# Redesigning a nanobody against a glutaredoxin family protein

The target is a glutaredoxin family protein from a Spirochaetales bacterium, possibly a single domain of it.

Target sequence: MSIYEKIPFMQEAGNSTGHEVTVYALSTCGFCKRAIAYLKEKNVAFRYVYVDTLPQDVRQELKTTLRDTFQRSLLYPYLVVDGNQVVTGFVKEKWDELIGITPSGT

Starting nanobody, numbered sequentially rather than by an antibody scheme: EVQLVESGGGLVQPGGSLRLSCAASGRTSSLYMMGWFRQAPGQEREFVALINLLFDQTDYSDSAKGRFTISRDNAKNTVYLQMNSLKPEDTGVYFCAAMEEDEDEFQYWGQGTQVTVSS

Backbone model:
Amino acid sequence: MSIYEKIPFMQEAGNSTGHEVTVYALSTCGFCKRAIAYLKEKNVAFRYVYVDTLPQDVRQELKTTLRDTFQRSLLYPYLVVDGNQVVTGFVKEKWDELIGITPSGT
Amino acid sequence: EVQLVESGGGLVQPGGSLRLSCAASGRTSSLYMMGWFRQAPGQEREFVALINLLFDQTDYSDSAKGRFTISRDNAKNTVYLQMNSLKPEDTGVYFCAAMEEDEDEFQYWGQGTQVTVSS
């Protein structure tokens, strides 16, 4: 069983962007909450989990897997699109581009 | 390996202002996030303000929005909390906290600085 099958992702309904959107977040992080709220506001279908609420063994396996898979420091929110593209931190313009959301202007 | 020292607390009247400082020293190069928390007697420590040191993004609790501003020195070793329009309910010990990359909890905490808002 892969680590991802052990994760109790919250599933958020919305319009499909043609991409699989996953957000790894911290429950104590306002940036993460703002990112999740943004995706809900844009009516994006996505899934997310608060990593800091996971059981210790699941949490450590997930963190190791993400670092090994994507070769990136874990900085939250941690956006994964289509299982192979990563943005760390809520950088709205990068999120818009990768997910396929129309930018709100410069 | 990181030490955080808060300063700038004191006694102030309602409606007044204070500026808190948090000086970070030691092995600070991997710090990613710094913030302010507060604790009133008999209550749990609560979030006040947060700054992401890589992107200069800020976030605030509902009670702090519009009144408090978190910022940092360009040298990246000191974080500030400007507190305006202070109310008696803002009274408490204010703690600076910091988190390194790859961590999922704040690892480093200062000893706190007392803020008292009273007429």

Every structure and change in binding described here is a computational prediction, not an experimental observation.

## 1. What does Asn52→Arg do in CDR2?

The first trial uses the starting nanobody as its parent, meaning the best design so far. The binder's Asn52 rests against Phe31, in a helix of the target.

The replacement ranks worse and is dropped. The model cannot place this variant on the target with confidence, so there are no new contacts to read. A long, positively charged side chain may be hard to accommodate beside Phe31, where it would probably lose some of its surrounding water.

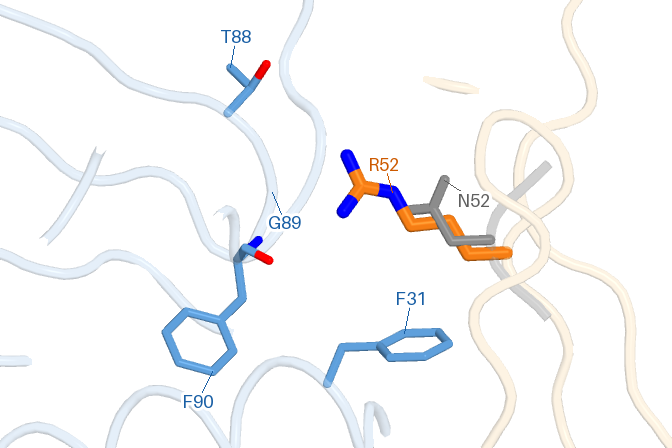
Asn52→Arg near Phe31, Thr88, Gly89 and Phe90, with the old side chain in gray, the new one in orange and target residues in blue. Only one of the repeated predictions is pictured each time, with dashes for its possible hydrogen bonds; the discussion ignores those that don't recur across predictions.

## 2. How does Glu101→Leu compare with the parent?

The binder's Glu101, in CDR3, hydrogen-bonds to the target's Ser73 and lies against both Ser73 and Leu75.

The predicted effect is about neutral, and the parent stays. Leucine keeps touching both residues but cannot make the hydrogen bond. Either that bond contributes little, or a more hydrophobic contact with Leu75 makes up for it.

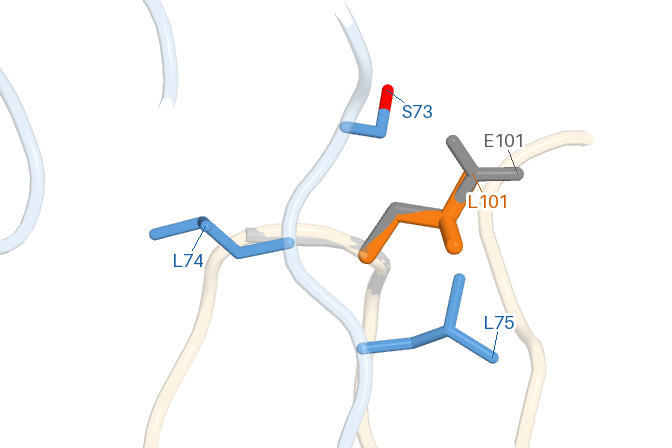
Glu101→Leu beside the target's Ser73, Leu74 and Leu75.

## 3. What follows from lengthening a side chain with Asp102→Glu?

The binder's Asp102, in CDR3, sits against the target's Ser73. Its backbone hydrogen-bonds to Lys63, and both its backbone and its side chain bond to the backbone of Leu74.

This trial comes out far behind in the prediction, with no reliable bound arrangement, and is discarded. Since glutamate keeps the charge, length is the likely problem: an extra methylene could push the carboxylate out of register with the Leu74 backbone.

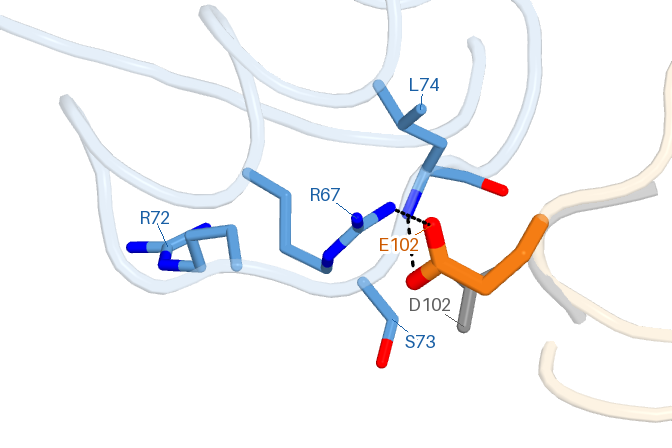
Asp102→Glu with the target's Arg67, Arg72, Ser73 and Leu74.

## 4. What happens when Phe55→Leu removes an aromatic ring?

The binder's Phe55, in CDR2, covers Gly89 and Val91 in a target loop.

The replacement is predicted to strengthen binding, and this design becomes the parent. Leu55 touches the same residues, so the contacts alone do not explain the gain. The smaller hydrophobic side chain may simply settle against this loop more easily than a rigid ring.

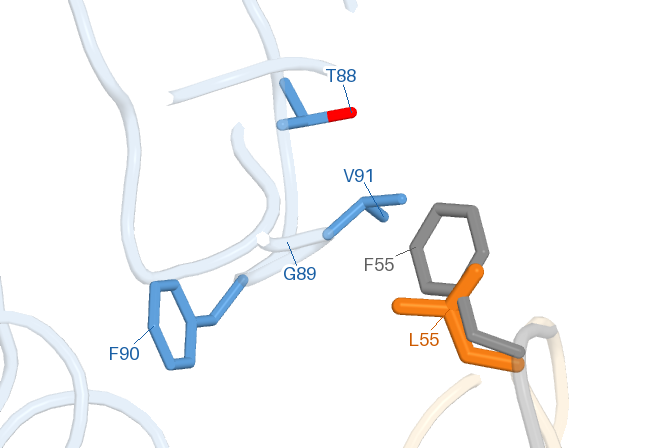
Phe55→Leu against the target's Thr88, Gly89, Phe90 and Val91.

## 5. How do Asp102→Glu and Asp104→Val fare together?

In the new parent, the binder's Asp102 adds a salt bridge with the target's Arg67 to its earlier contacts. Asp104, also in CDR3, forms salt bridges with the target's Arg59 and Lys63.

The pair ranks far worse and is not kept. Glu102 retains the Arg67 salt bridge and the backbone-to-backbone bond with Leu74, but the side-chain bond to Leu74 and the hydrogen bond to Lys63 disappear. Val104 touches Leu26, Asp52 and Arg59 without any charge pairing. Losing those salt bridges could be costly, but Asp102→Glu already fared very poorly alone, so the valine's share is unknown.

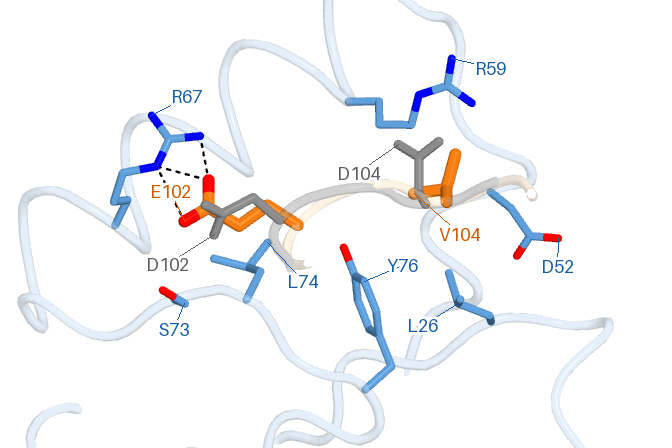
Asp102→Glu and Asp104→Val among the target's Leu26, Asp52, Arg59, Arg67, Ser73, Leu74 and Tyr76.

## 6. What is the effect of an amide, Asp102→Gln?

Here the binder's Asp102, paired with the target's Arg67 and bonded to Lys63 and Leu74, gives way to a neutral polar residue.

The predicted effect is strongly negative, so the parent is unchanged. No dependable model of the complex emerges. Glutamine has the extra length of glutamate and also lacks the charge, so it probably suits neither the Leu74 backbone nor Arg67.

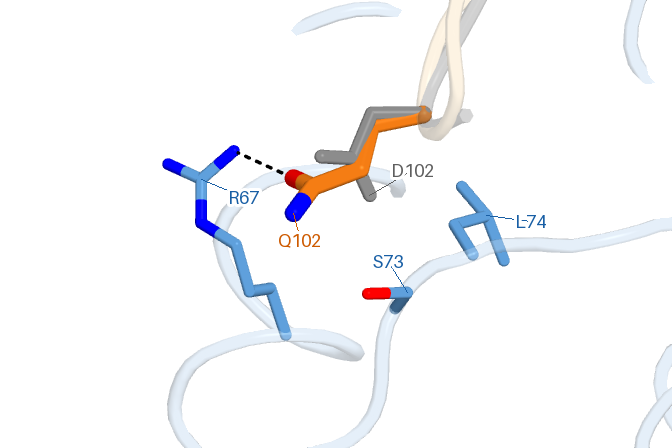
Asp102→Gln next to the target's Arg67, Ser73 and Leu74.

## 7. What comes of combining Leu31→Val with Glu105→Pro?

The binder's Leu31, in CDR1, has no consistent contact with the target. Glu105, in CDR3, only grazes the target's Arg59 in this parent, although it formed a salt bridge there in the starting design.

Together the replacements are predicted to weaken binding greatly, and the pair is set aside. Val31 likewise stays clear of the target, while Pro105 meets Leu26 and Asp52. Proline removes a negative charge near Arg59 and restricts the CDR3 backbone, making it the likelier cause, though this trial does not separate the two.

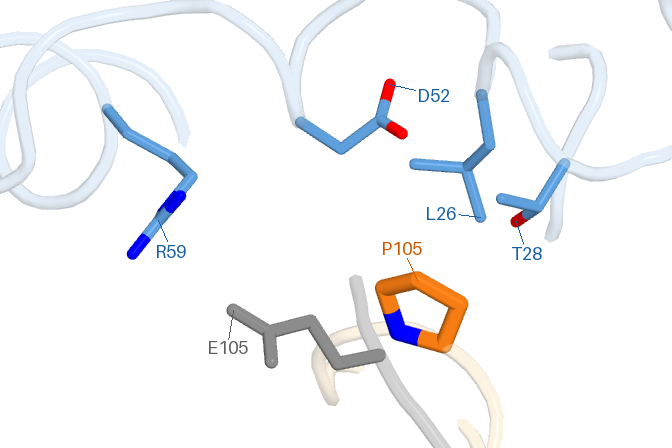
Glu105→Pro near the target's Leu26, Thr28, Asp52 and Arg59.

## 8. What does reversing a charge with Asp102→Lys do?

The binder's Asp102 lies against the target's Ser73 and Leu74, with the positively charged Lys63 and Arg67 as further partners.

Lysine ranks far worse, and aspartate stays. The variant's position on the target is too uncertain to interpret. Repulsion from the basic neighbours is plausible, and lysine cannot stand in for a short hydrogen-bond acceptor at the Leu74 backbone.

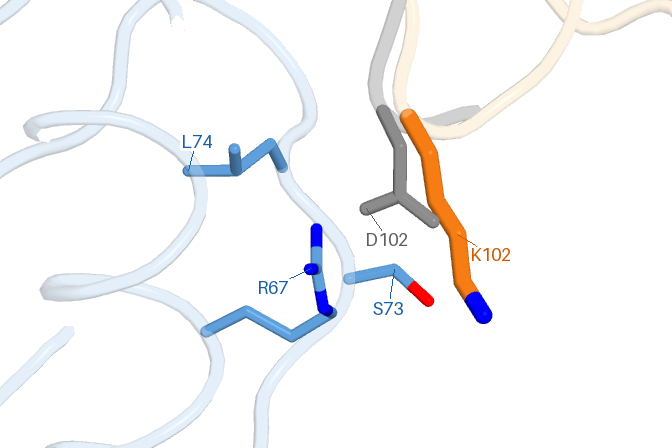
Asp102→Lys alongside the target's Arg67, Ser73 and Leu74.

## 9. How does the site respond to Asp102→Trp?

This trial exchanges the binder's Asp102, with its salt bridge to the target's Arg67 and its bonds to Lys63 and Leu74, for a large aromatic residue.

It falls far behind in the prediction and is rejected, again without a trustworthy binding geometry. Every replacement tried here is larger than aspartate and fares very poorly, whatever its charge. That suggests a site that needs a short side chain placed precisely.

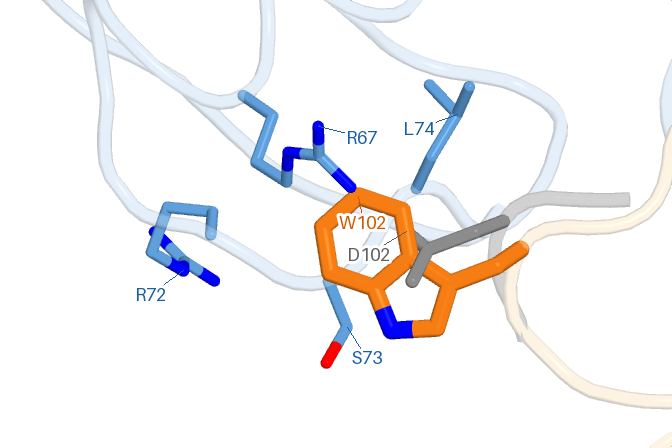
Asp102→Trp with the target's Arg67, Arg72, Ser73 and Leu74.

## 10. Where do Leu50→Pro and Glu101→Ile leave the design?

The binder's Leu50, in CDR2, touches the target's Phe31. Glu101 contacts Leu75 and hydrogen-bonds to Ser73.

The predicted effect is negative, and neither replacement is carried forward. Pro50 still meets Phe31, while Ile101 keeps Leu75 but loses Ser73 altogether. The target's Gly30 now touches the binder's Phe47 instead of its Asp59, hinting at a shifted fit. Leucine was tolerated at position 101, so the missing hydrogen bond is unlikely to be the whole explanation. Backbone strain from proline or the branched shape of isoleucine could each contribute.

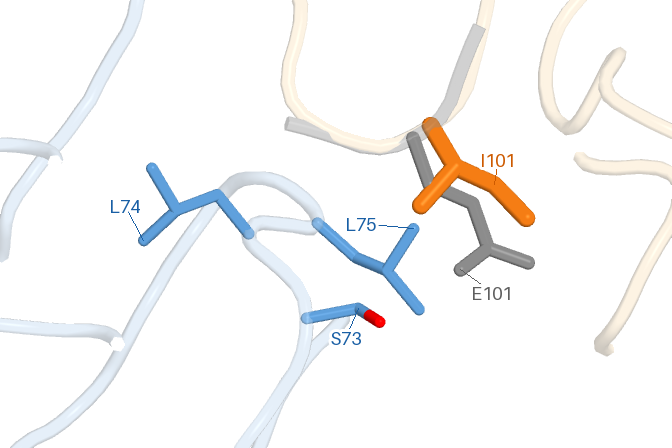
Glu101→Ile beside the target's Ser73, Leu74 and Leu75.

## 11. What do Leu50→Ile and Asp59→Pro do as a pair?

Both of these CDR2 residues contact the target's Phe31. The binder's Asp59 also touches Gly30 and forms a salt bridge with Arg34.

The combination is predicted to weaken binding sharply and is dropped. The model finds no convincing way to dock it. Proline cannot pair with Arg34 and may distort the neighbouring Thr58 of the binder, whose backbone bonds to that same arginine. Isoleucine looks the milder change, but neither is tested alone.

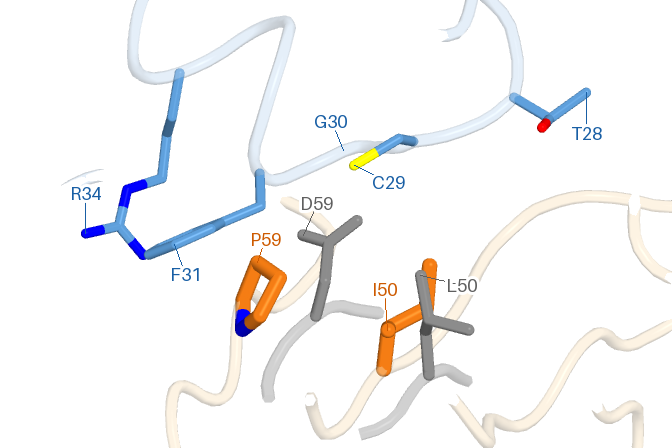
Asp59→Pro and Leu50→Ile facing the target's Thr28, Cys29, Gly30, Phe31 and Arg34.

## 12. What difference does Glu103→Phe make?

The binder's Glu103, in CDR3, has only fleeting contact with the target's Leu26, Lys63 and Tyr76.

The variant ranks about level with the parent, which is retained. Phe103 brushes the same residues just as lightly. This position seems too loosely engaged for either a charge or a ring to matter much, even though its neighbours on both sides make salt bridges.

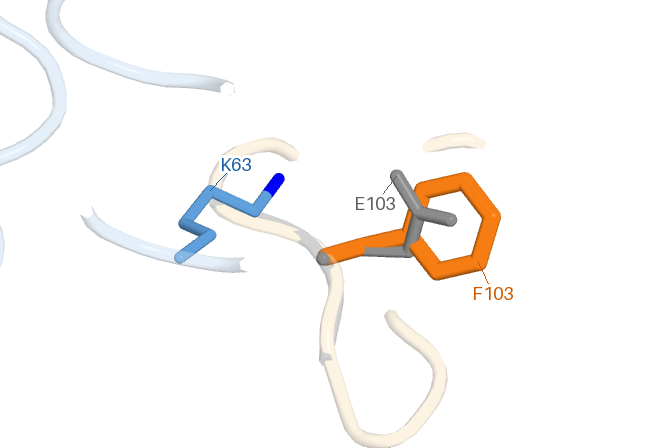
Glu103→Phe near the target's Lys63.

## 13. How does a nonpolar swap, Gln57→Leu, turn out?

The binder's Gln57, in CDR2, lies against the target's Phe31 and hydrogen-bonds to the backbone of Phe90.

Leucine comes out behind in the prediction, so glutamine remains. Leu57 keeps the Phe31 contact but loses the hydrogen bond. That bond probably helps hold CDR2 against the target loop, and hydrophobic contact alone does not appear to compensate.

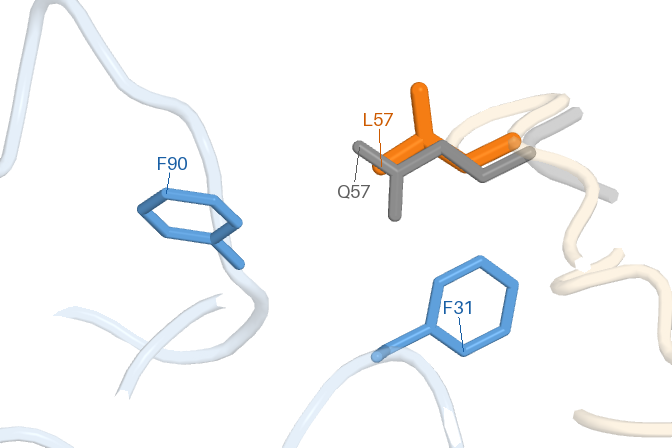
Gln57→Leu with the target's Phe31 and Phe90.

## 14. What does an aromatic residue do in Asn52→Tyr?

This trial returns to the binder's Asn52, whose only steady partner is the target's Phe31.

The predicted effect is positive, and the design becomes the new parent, carrying Tyr52 along with Leu55. Tyrosine keeps Phe31, reaches Gly89 and hydrogen-bonds to the backbone of Tyr76. The binder's Leu54 loses contact with the target's Leu75, apparently an affordable trade. A neutral ring with a polar tip seems to suit this space, which suggests that arginine's trouble in trial 1 was its charge or shape more than its size.

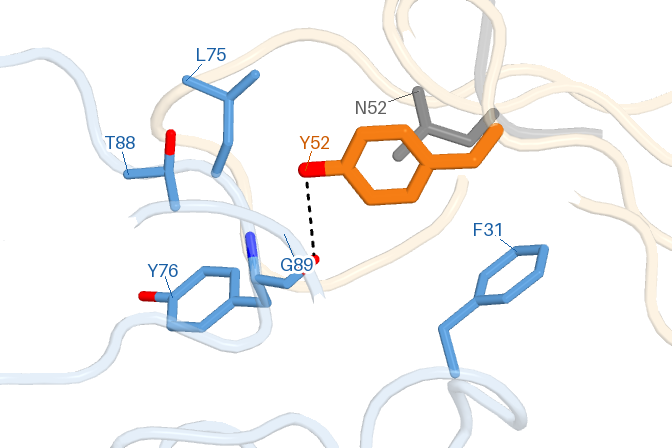
Asn52→Tyr among the target's Phe31, Leu75, Tyr76, Thr88 and Gly89.

## 15. What is the result of Ile51→Pro?

The binder's Ile51, in CDR2, makes only marginal contact with the target's Phe31.

The replacement ranks far worse and is discarded, with no credible placement on the target. So slight a contact can hardly account for this. Position 51 usually helps support a nanobody's fold, and proline may disturb the strand that presents Leu50 and Tyr52 to the target.

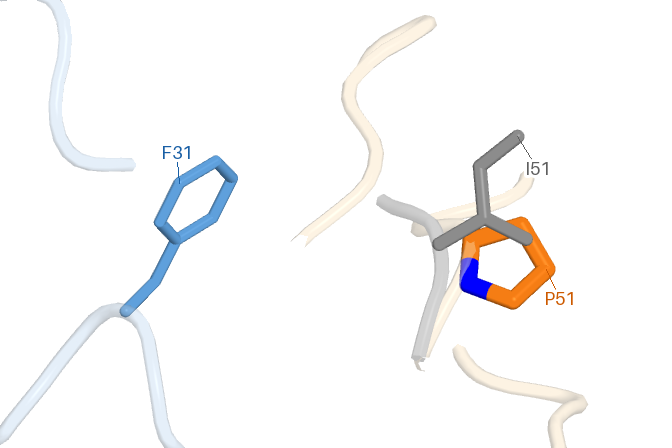
Ile51→Pro near the target's Phe31.

## 16. How do Leu31→Val and Met99→Leu perform together?

The binder's Leu31, in CDR1, has no lasting target contact, while Met99, in CDR3, rests against the target's Leu26.

The pair comes out ahead in the prediction, and both replacements are kept. Val31 still makes no regular contact, and Leu99 only skims Leu26, so the contacts do not explain the gain. A subtle change in loop shape is possible, but neither replacement can be credited alone. Valine's presence here does add to the suspicion that proline was the problem in trial 7.

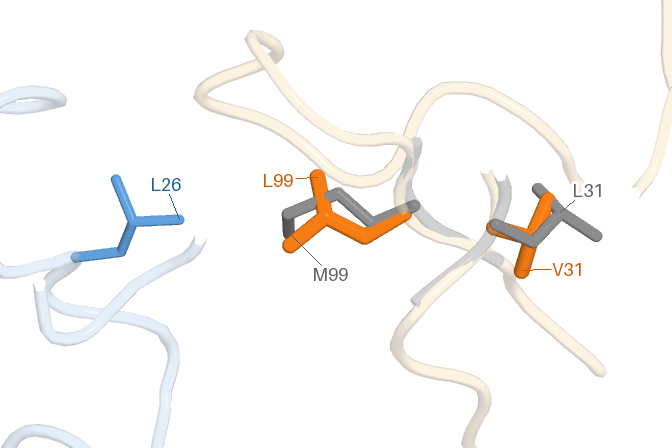
Met99→Leu and Leu31→Val, shown with the target's Leu26.

## The resulting design

The best design overall comes from trial 16 and carries Leu31→Val, Asn52→Tyr, Phe55→Leu and Met99→Leu. It ranks far better than the starting nanobody, and its interface is predicted with confidence.

Final sequence: EVQLVESGGGLVQPGGSLRLSCAASGRTSSVYMMGWFRQAPGQEREFVALIYLLLDQTDYSDSAKGRFTISRDNAKNTVYLQMNSLKPEDTGVYFCAALEEDEDEFQYWGQGTQVTVSS

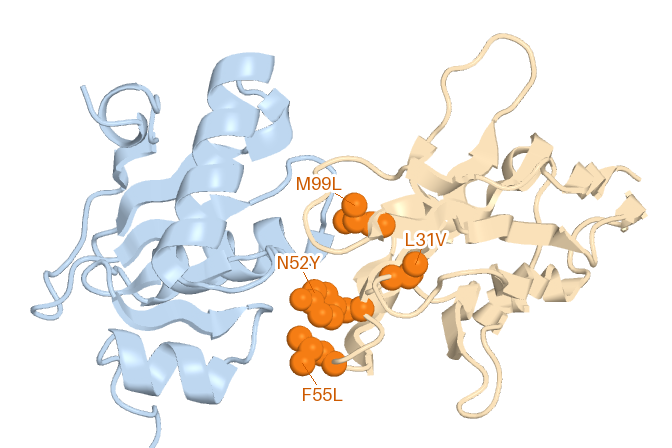
The whole final complex, with the target in pale blue, the binder in pale orange and the side chains that differ from the start as orange spheres.

## What does this target want from a binder?

The predictions favor close cover of the target's Phe31, supplied by the binder's Met33, Leu50, Tyr52, Gln57 and Asp59. They also favor hydrogen bonds to the target's backbone: the binder's Tyr32 and Tyr52 reach Tyr76, Gln57 reaches Phe90, and Asp102 reaches Leu74. Tyrosine is preferred at binder position 52, a polar side chain at 57, and leucine over phenylalanine at 55, against the target's Gly89 and Val91.

The target's basic residues are met by acids in the modelled complex. The binder's Asp59 pairs with Arg34, Asp102 with Arg67, Asp104 with Arg59 and Lys63, and Glu105 with Arg59. The evidence is firmest for aspartate at 102, since the other three were changed only in combinations. Positions 101 and 103 are more forgiving, accepting leucine and phenylalanine respectively without a predicted gain.

The predictions argue against larger residues at binder position 102, arginine at 52 and leucine at 57. Every design with a new proline, at 50, 51, 59 or 105, also ranks worse, although only the one at 51 was tested alone.